The problem at this site is that its chemistry is mixed. Within a small area lie an exposed tryptophan, a glycine-rich loop that offers mostly backbone, a run of valines, and charges of both signs. A binder has to bury greasy surface without stranding a charge or setting like charges against each other. The target is a peptidase from Desulfocurvibacter africanus, and the sequence used may be only one domain of it. The structures and the outcomes below are all model predictions, not measurements, and experiments could disagree.

Target sequence: MDYIPKYFIIHELMSREDLAKLSQRVNWEQIAWQIFDPRILQVADLIRKRYGKMVCNTWHWGGVCHYRGWRSSECTVGTEYSQHRFGRAIDLIPVEVVVEEIRKDIKAGEDFHWITCIEQNVSWLHVDCRNYKGLLLV

Starting binder, 88 residues: MSDREFAERLIRILREAERENPDIIAILAEAFFGERPRGTRRERREAFRRIVLARSREQLEGFLEFARELLRRRFGAETWERFERLAR

Backbone model:
């Protein structure tokens, strides 16, 4: 495995049902991390380090968020070709700063050149590392 | 500690965390309970109180653990313990 996040546990990045299925396998944690593109895992840590605490999935503690990291083919949330399904996307709620502050910095391009897409006009920070030259605003 | 006393203490703990981040109540309520308090800070506090008081002890224990993990990593264990002490 090339990269393991310093600031996120796997429960924050996979749904309850996907993790339950994986946990039945030998070496399940290694397999779980191998689903992700290492660029998005490094991006997540960079954002966390620069801007403070981030909320992703909350189901591990009994919360309602399940699908802010990887989405398996069985997931009904999002579109068929969502970058979440390819382990290249993450949705984060910043605790310390306003989401738009982070979006502004990403648009300025400094230290975030792996990010090739962000969503506008939503209350969370969606970032992904899709195969796109430049920065797609959706 | 009764379920109501636990809920009241939880509300006090989160009010102390609000001093560090004024939007923390709205952020955590949406992320954990699926309900985003809206309006002025006072209105958000009242909405958060209603959300918390409507939840089971088990749900509130999970929420406290979630909040502890989230805020403790940002503020450190000593700071979080101070918040809990102040919320008596």
């Amino acid at each position: 495995m090339d990269y393991i996040p310093k600031y996120f546990i796997i429960h924050e990045l996979m749904s309850r049902e996907d993790l339950a299925k994986l946990s039945q396998r030998v070496n399940w944690e290694q397999i779980a991390w191998q689903i992700f593109d290492p660029r998005i895992l490094q991006v997540a840590d960079l954002i966390r380090k620069r801007y403070g605490k981030m909320v992703c999935n909350t189901w591990h503690w009994g919360g309602v968020c399940h699908y802010r990291g990887w989405r398996s083919s069985e997931c009904t949330v999002g579109t068929e070709y969502s970058q979440h399904r390819f382990g290249r996307a993450i949705d984060l709620i910043p605790v310390e700063v306003v989401v738009e502050e982070i979006r502004k910095d990403i648009k300025a391009g400094e230290d975030f050149h792996w990010i090739t897409c962000i969503e506008q006009n939503v209350s969370w920070l969606h970032v992904d590392c899709r195969n796109y030259k430049g920065l797609l605003l959706v | 500690m009764s379920d109501r006393e636990f809920a009241e203490r939880l509300i006090r703990i989160l009010r102390e965390a609000e001093r560090e981040n004024p939007d923390i109540i709205a952020i955590l309520a949406e992320a954990f309970f699926g309900e985003r308090p809206r309006g002025t800070r006072r209105e958000r506090r009242e909405a958060f109180r209603r959300i918390v008081l409507a939840r089971s002890r088990e749900q509130l224990e999970g929420f406290l653990e979630f909040a502890r993990e989230l805020l403790r990593r940002r503020f450190g264990a000593e700071t979080w313990e101070r918040f809990e002490r102040l919320a008596r």

In the starting model, the binder's second and fourth helices did most of the work. Phe32 lay on the target's Trp61, Gly62 and Gly63, and its backbone hydrogen-bonded with that of Val64. Phe66 filled a patch formed by Val55, Thr58 and Trp61. At the edge, the binder's Arg73 lay against the target's Lys53, while Arg74 paired with Glu96. This design was the first incumbent.

The first candidate put arginine in place of Phe32, the helix 2 residue on Trp61 and the glycines. What was modeled in this case appeared to impair binding to the target badly, and the incumbent stayed. Arg32 had no reliably predicted position, so its contacts can't be read. A likely reason is that a charged, flexible chain is a poor substitute for an aromatic ring here.

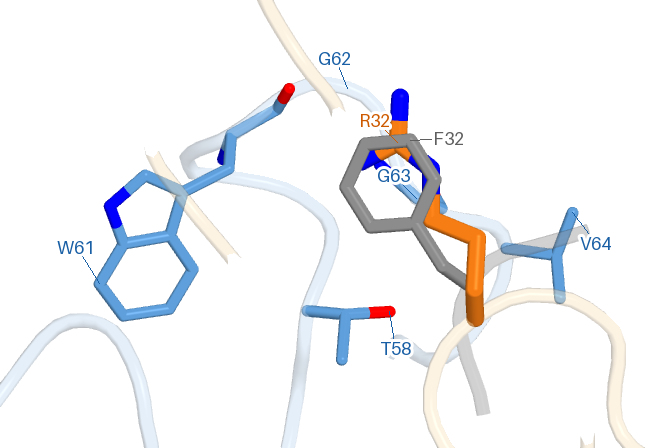
Arginine in place of Phe32, laid onto the earlier design's pose, near Thr58, Trp61, Gly62, Gly63 and Val64; old side chain gray, new one orange, target residues blue. These views use one predicted model apiece and draw its polar contacts as dashes; some don't hold up in repeat predictions, and the text doesn't count them.

The next candidate carried histidine in place of Phe66, the helix 4 residue that touched Val55, Thr58 and Trp61. Bearing this substitution, the binder was predicted to bind the target less strongly, and it was set aside. His66 kept only Trp61. The whole pose shifted, and Phe32 lost its contacts with Trp61 and Gly62. Histidine is smaller and more polar than phenylalanine, which probably suits this greasy patch less well.

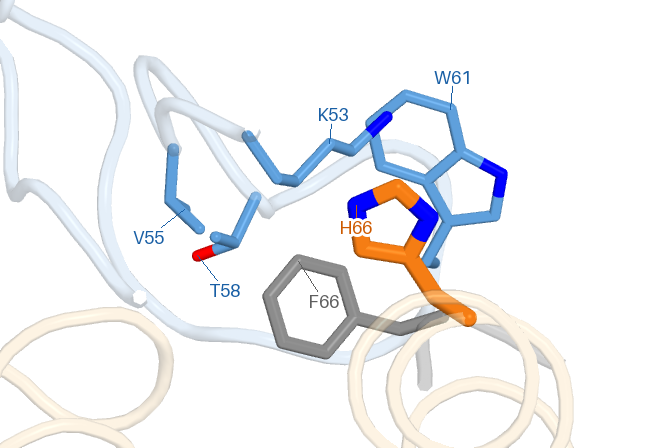
Histidine in place of Phe66, with the target's Lys53, Val55, Thr58 and Trp61.

Attention moved to the edge of helix 4, with aspartate in place of Arg73, which had lain against Lys53 with the same charge. Adding this mutation to the binder was predicted to make binding much tighter, and the candidate became the incumbent. Asp73 made only slight contact with Lys53, so the gain probably came less from new packing than from removing a clash of like charges.

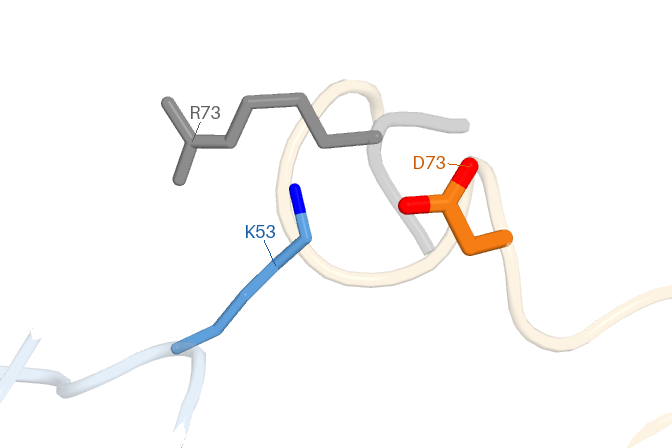
Aspartate in place of Arg73, the old binder laid onto the new pose, with the target's Lys53.

Two mutations came together next: methionine in place of Phe33, which only grazed Val64, and valine in place of Glu65, which lay against Trp61. The double variant was a drop, predicted to bind the target far worse. Neither new side chain was placed with confidence, so the contacts don't explain the result, and the two mutations can't be separated.

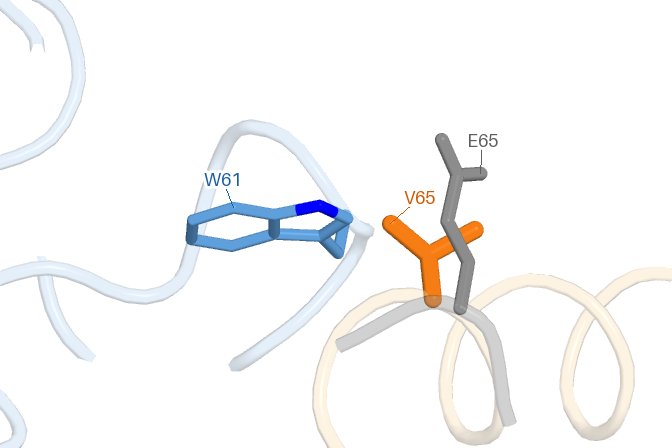
Valine in place of Glu65, laid onto the earlier design's pose, with the target's Trp61.

In the incumbent, Asn21, in the loop before helix 2, had no steady contact with the target. This candidate had lysine in place of Asn21. What was modeled appeared to enhance binding to the target, and the mutation was carried forward. The Lys21 side chain hydrogen-bonded to the backbone of Val95 and packed on that residue, while the binder's Glu69 gained contact with Trp61. Lysine's longer side chain probably helped it reach the target.

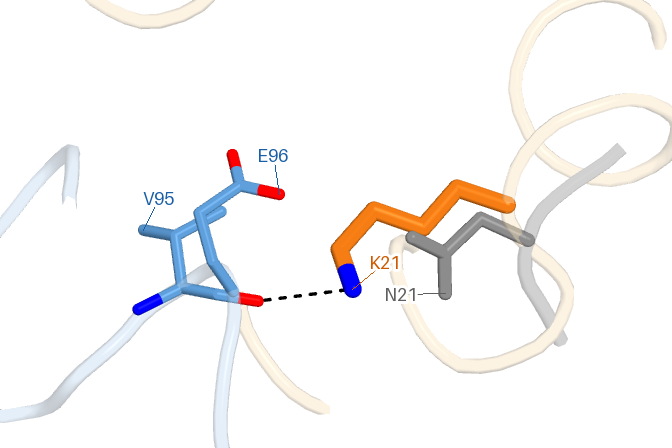
Lysine in place of Asn21, with the target's Val95 and Glu96.

The next pair was leucine in place of Glu8, a helix 1 residue away from the interface, and valine in place of Arg74, which packed on Lys53 and Glu96 and formed a salt bridge with Glu96. Bearing both substitutions, the binder was predicted to bind the target more strongly, and it became the incumbent. Val74 still packed on both residues but gave up the salt bridge, while Asp73 gained one with the target's Arg48. Taking another positive charge away from Lys53 may have helped, although the share due to Leu8 is unknown.

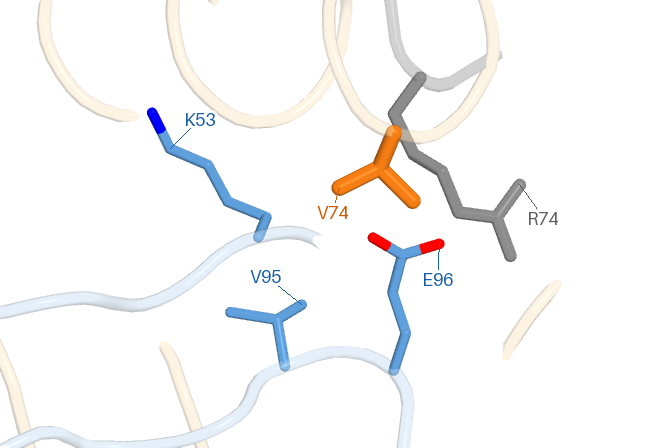
Valine in place of Arg74, with the target's Lys53, Val95 and Glu96.

Then came glutamate in place of Ile27, which packed on Val95, together with tyrosine in place of Glu30, which barely met Val64 and Ser123. Adding the pair was predicted to make binding no different, and the incumbent stayed. Tyr30 packed on Ile93 and Ser123 and hydrogen-bonded to Ser123, but Glu27 only brushed Ile93 and Pro94. Lys21 exchanged its Val95 contacts for a salt bridge with Glu96. Gains and losses may simply have balanced.

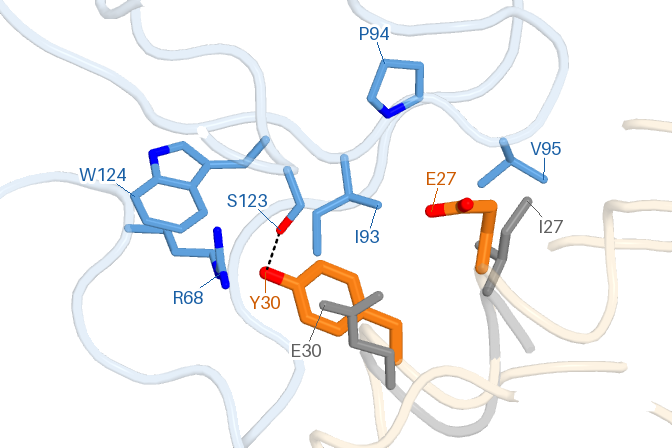
Tyrosine in place of Glu30 and glutamate in place of Ile27, with the target's Arg68, Ile93, Pro94, Val95, Ser123 and Trp124.

Position 32 came up again, this time with isoleucine in place of Phe32, which still sat on Trp61, Gly62 and Gly63. The isoleucine variant was a drop, predicted to bind the target far worse. Ile32 kept the backbone hydrogen bond with Val64 and touched Thr58 and Gly63, but it lost Trp61 and Gly62. Greasiness alone was apparently not enough, and the missing aromatic ring is the likely reason.

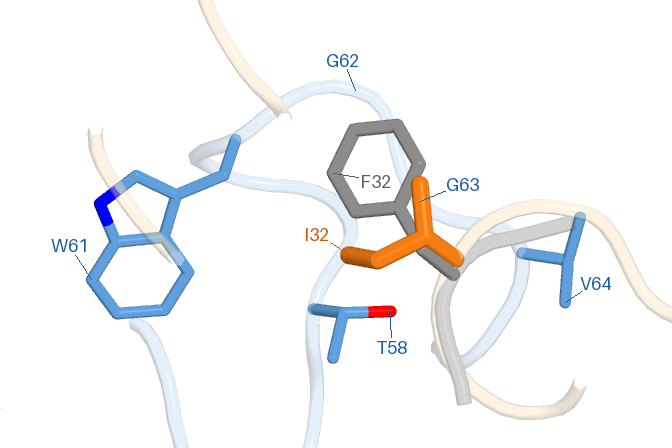
Isoleucine in place of Phe32, with the target's Thr58, Trp61, Gly62, Gly63 and Val64.

A quieter candidate placed asparagine in place of Asp23, at the start of helix 2, where the aspartate had no steady contact. What was modeled appeared to leave binding to the target unaffected, and the mutation was not kept. Asn23 had no steady contact either, although Lys21 moved from Val95 to Glu96.

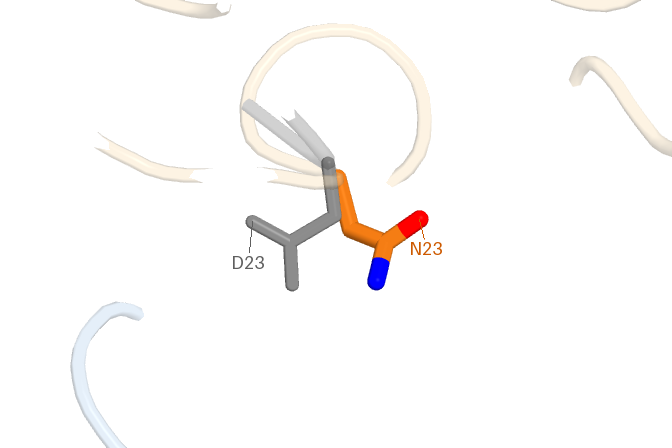
Asparagine in place of Asp23, with no target residue close enough to be drawn.

The same asparagine in place of Asp23 was then combined with alanine in place of Ile27, the residue packed on Val95. Bearing both substitutions, the binder was predicted to bind the target more strongly, and it became the incumbent. Ala27 still packed on Val95, Leu28 joined it there, and Lys21 formed a salt bridge with Glu96. Since asparagine alone had changed nothing, the gain seems to need Ala27, perhaps because a smaller side chain let the neighbors settle.

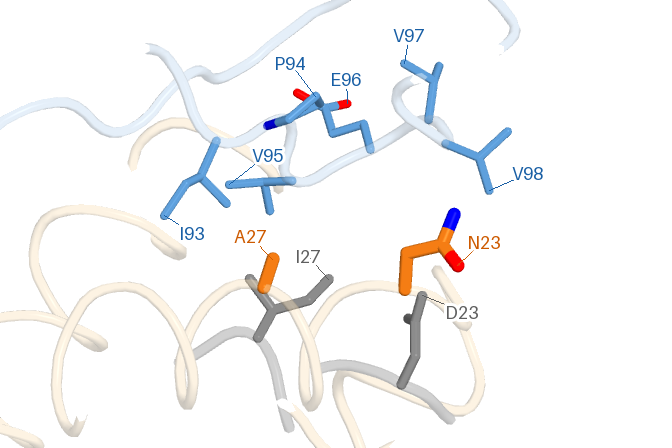
Alanine in place of Ile27 and asparagine in place of Asp23, with the target's Ile93, Pro94, Val95, Glu96, Val97 and Val98.

On helix 4, tyrosine in place of Phe63, which only grazed Trp61, was paired with leucine in place of Glu65, which packed on Trp61. Adding the two was predicted to make binding weaker, and the incumbent stayed. Tyr63 still only grazed Trp61, and Leu65 now did the same. The lost packing at position 65 may have contributed, but neither mutation was tested alone.

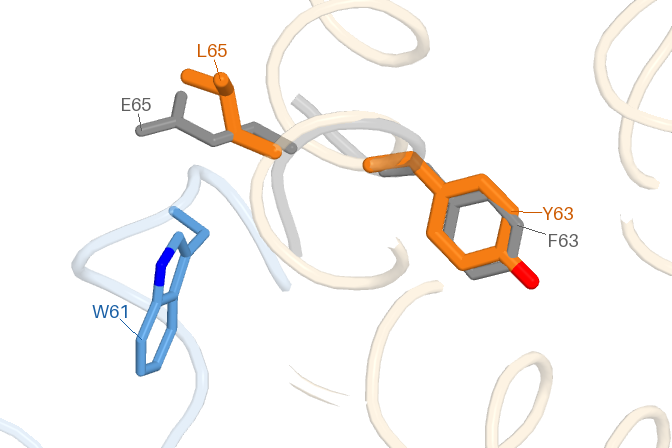
Leucine in place of Glu65 and tyrosine in place of Phe63, with the target's Trp61.

Position 66 returned with tryptophan in place of Phe66, which packed on Val55, Thr58 and Trp61. The tryptophan variant was predicted to bring no gain and no loss, so it was not carried forward. Trp66 kept all three contacts, while Glu65 and Glu69 lost theirs with Trp61. A large aromatic side chain seems to be tolerated here.

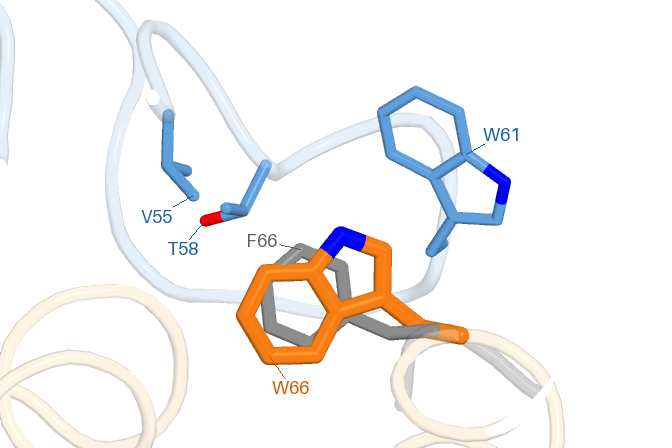
Tryptophan in place of Phe66, with the target's Val55, Thr58 and Trp61.

Two tyrosines followed: one in place of Lys21, which held Glu96 through a salt bridge, and one in place of Val74, which packed on Lys53 and Glu96. What was modeled appeared to impair binding to the target, and the incumbent stayed. Tyr74 reached Arg48, Gly52, Lys53 and Glu96, with a hydrogen bond to Glu96, but Tyr21 touched nothing steadily. Salt bridges from Lys21 to Glu96 and from Asp73 to Arg48 were both lost, which may have outweighed the added contact.

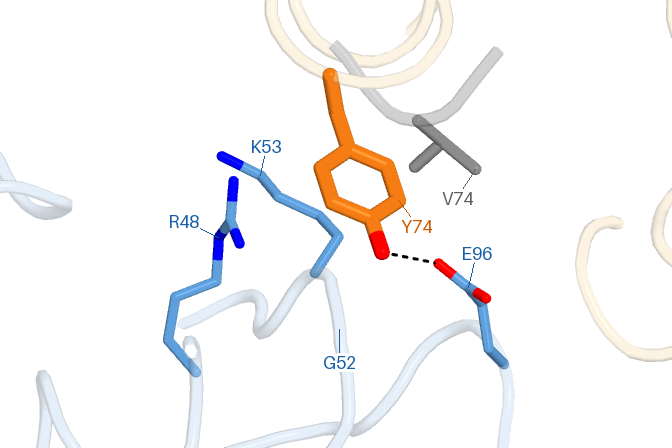
Tyrosine in place of Val74, with the target's Arg48, Gly52, Lys53 and Glu96.

The following candidate had tyrosine in place of Asn23, which lightly touched the stretch from Val95 to Val98. Bearing this substitution, the binder was predicted to bind the target with unchanged strength, and it was not adopted. Tyr23 packed on Val98, and Ile24 replaced Leu28 against Val95, so one contact was largely traded for another.

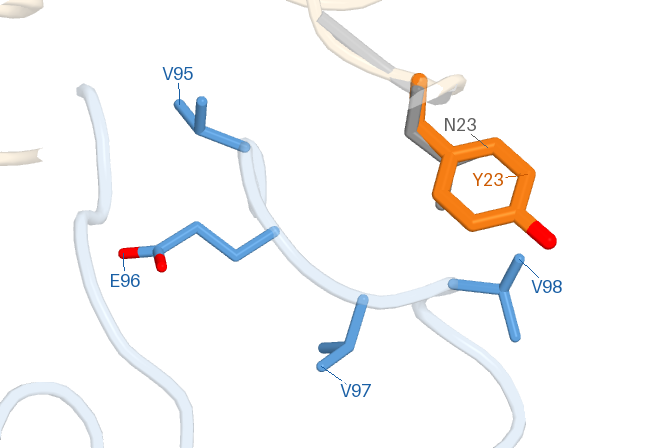
Tyrosine in place of Asn23, with the target's Val95, Glu96, Val97 and Val98.

Another pair put leucine in place of Glu30, which packed on Ile93 and hydrogen-bonded to Ser123, and tyrosine in place of Phe66, on its usual patch. Adding both was predicted to make binding much weaker, and the incumbent stayed. Leu30 packed on Ile93 and Ser123 but could not replace the hydrogen bond, and Tyr66 kept all of Phe66's contacts. These changes look too small to explain so large a loss, and the two mutations can't be separated.

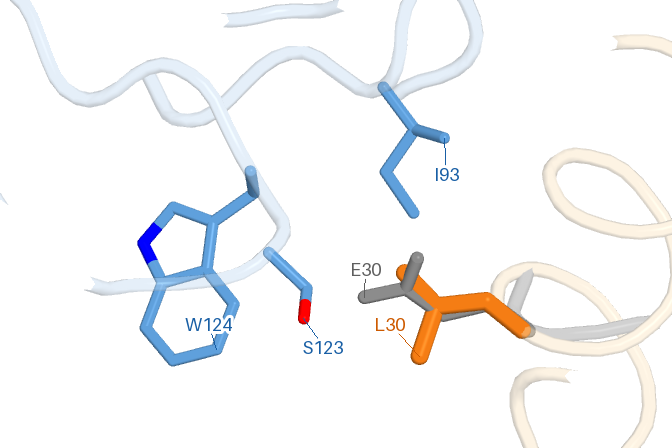
Leucine in place of Glu30, with the target's Ile93, Ser123 and Trp124.

Next was proline in place of Phe32, which still held Trp61, the two glycines and the backbone of Val64. The proline variant was a drop, predicted to bind the target far worse. Pro32 could not be placed with confidence. Proline has no aromatic ring and tends to disrupt helices, so it was probably a poor fit on both counts.

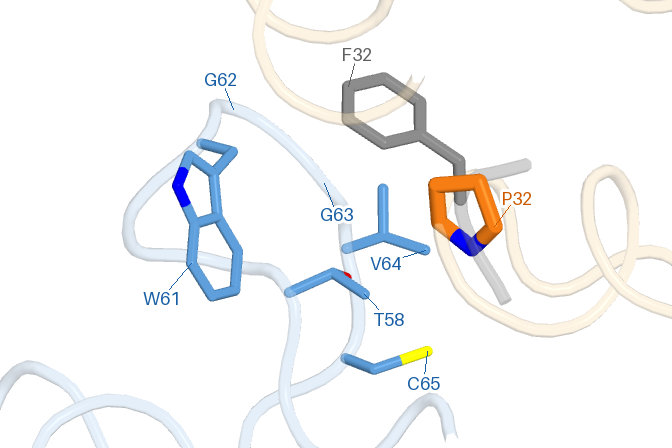
Proline in place of Phe32, with the target's Thr58, Trp61, Gly62, Gly63, Val64 and Cys65.

The same position then received tryptophan in place of Phe32. What was modeled appeared to leave binding to the target unaffected, and the incumbent stayed. Trp32 reproduced every contact of Phe32, including the backbone hydrogen bond. Asn23 gained packing on Val97 and Val98, while Glu65 lost its contact with Trp61. An aromatic ring of either size seems to serve here.

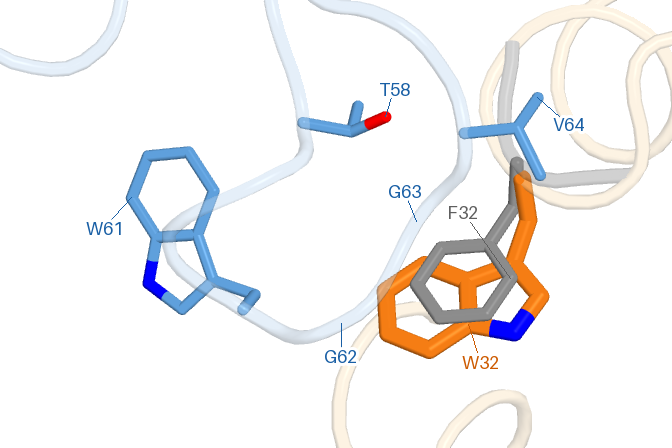
Tryptophan in place of Phe32, with the target's Thr58, Trp61, Gly62, Gly63 and Val64.

That left the incumbent from the asparagine and alanine pair as the best design overall, predicted to bind far more strongly than the starting one. It carries leucine in place of Glu8, lysine in place of Asn21, asparagine in place of Asp23, alanine in place of Ile27, aspartate in place of Arg73 and valine in place of Arg74.

Final binder: MSDREFALRLIRILREAEREKPNIIAALAEAFFGERPRGTRRERREAFRRIVLARSREQLEGFLEFARELLRDVFGAETWERFERLAR

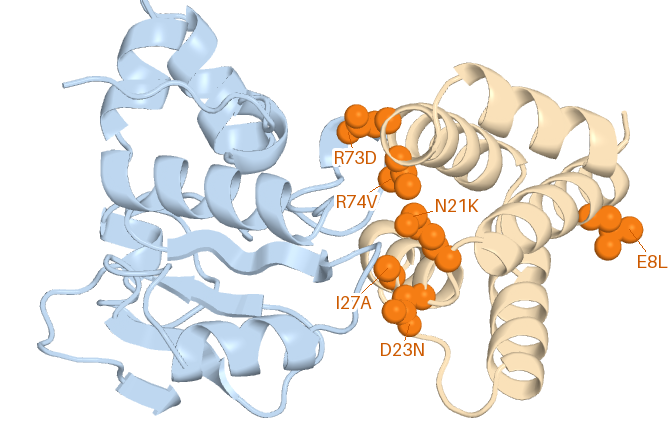
The whole final complex, target pale blue and binder pale orange, with the side chains that differ from the start as orange spheres.

What the predictions favor for this target is, first, an aromatic side chain at binder position 32, against Trp61 and the glycines. Phenylalanine and tryptophan served equally well, while arginine, isoleucine and proline all cost a great deal. Position 66 also favors a large aromatic: tryptophan matched phenylalanine and histidine was worse, while tyrosine was tried only alongside another mutation. Near Lys53 and Arg48, the predictions favor a negative charge at position 73 and advise against a positive one. Valine at 74 and lysine at 21, close to Glu96, belong to the best design, though valine arrived with a second mutation and the tyrosines at these two positions were tested only together. A small residue at 27, against Val95, looks favorable, at least with asparagine at 23; position 23 itself seems permissive. Glu30 and Glu65 are best left alone for now, since replacing either brought no predicted gain, but every such test included another mutation. The broader lesson is to match aromatic to aromatic and charge to opposite charge, and not to judge a mutation by its number of contacts alone.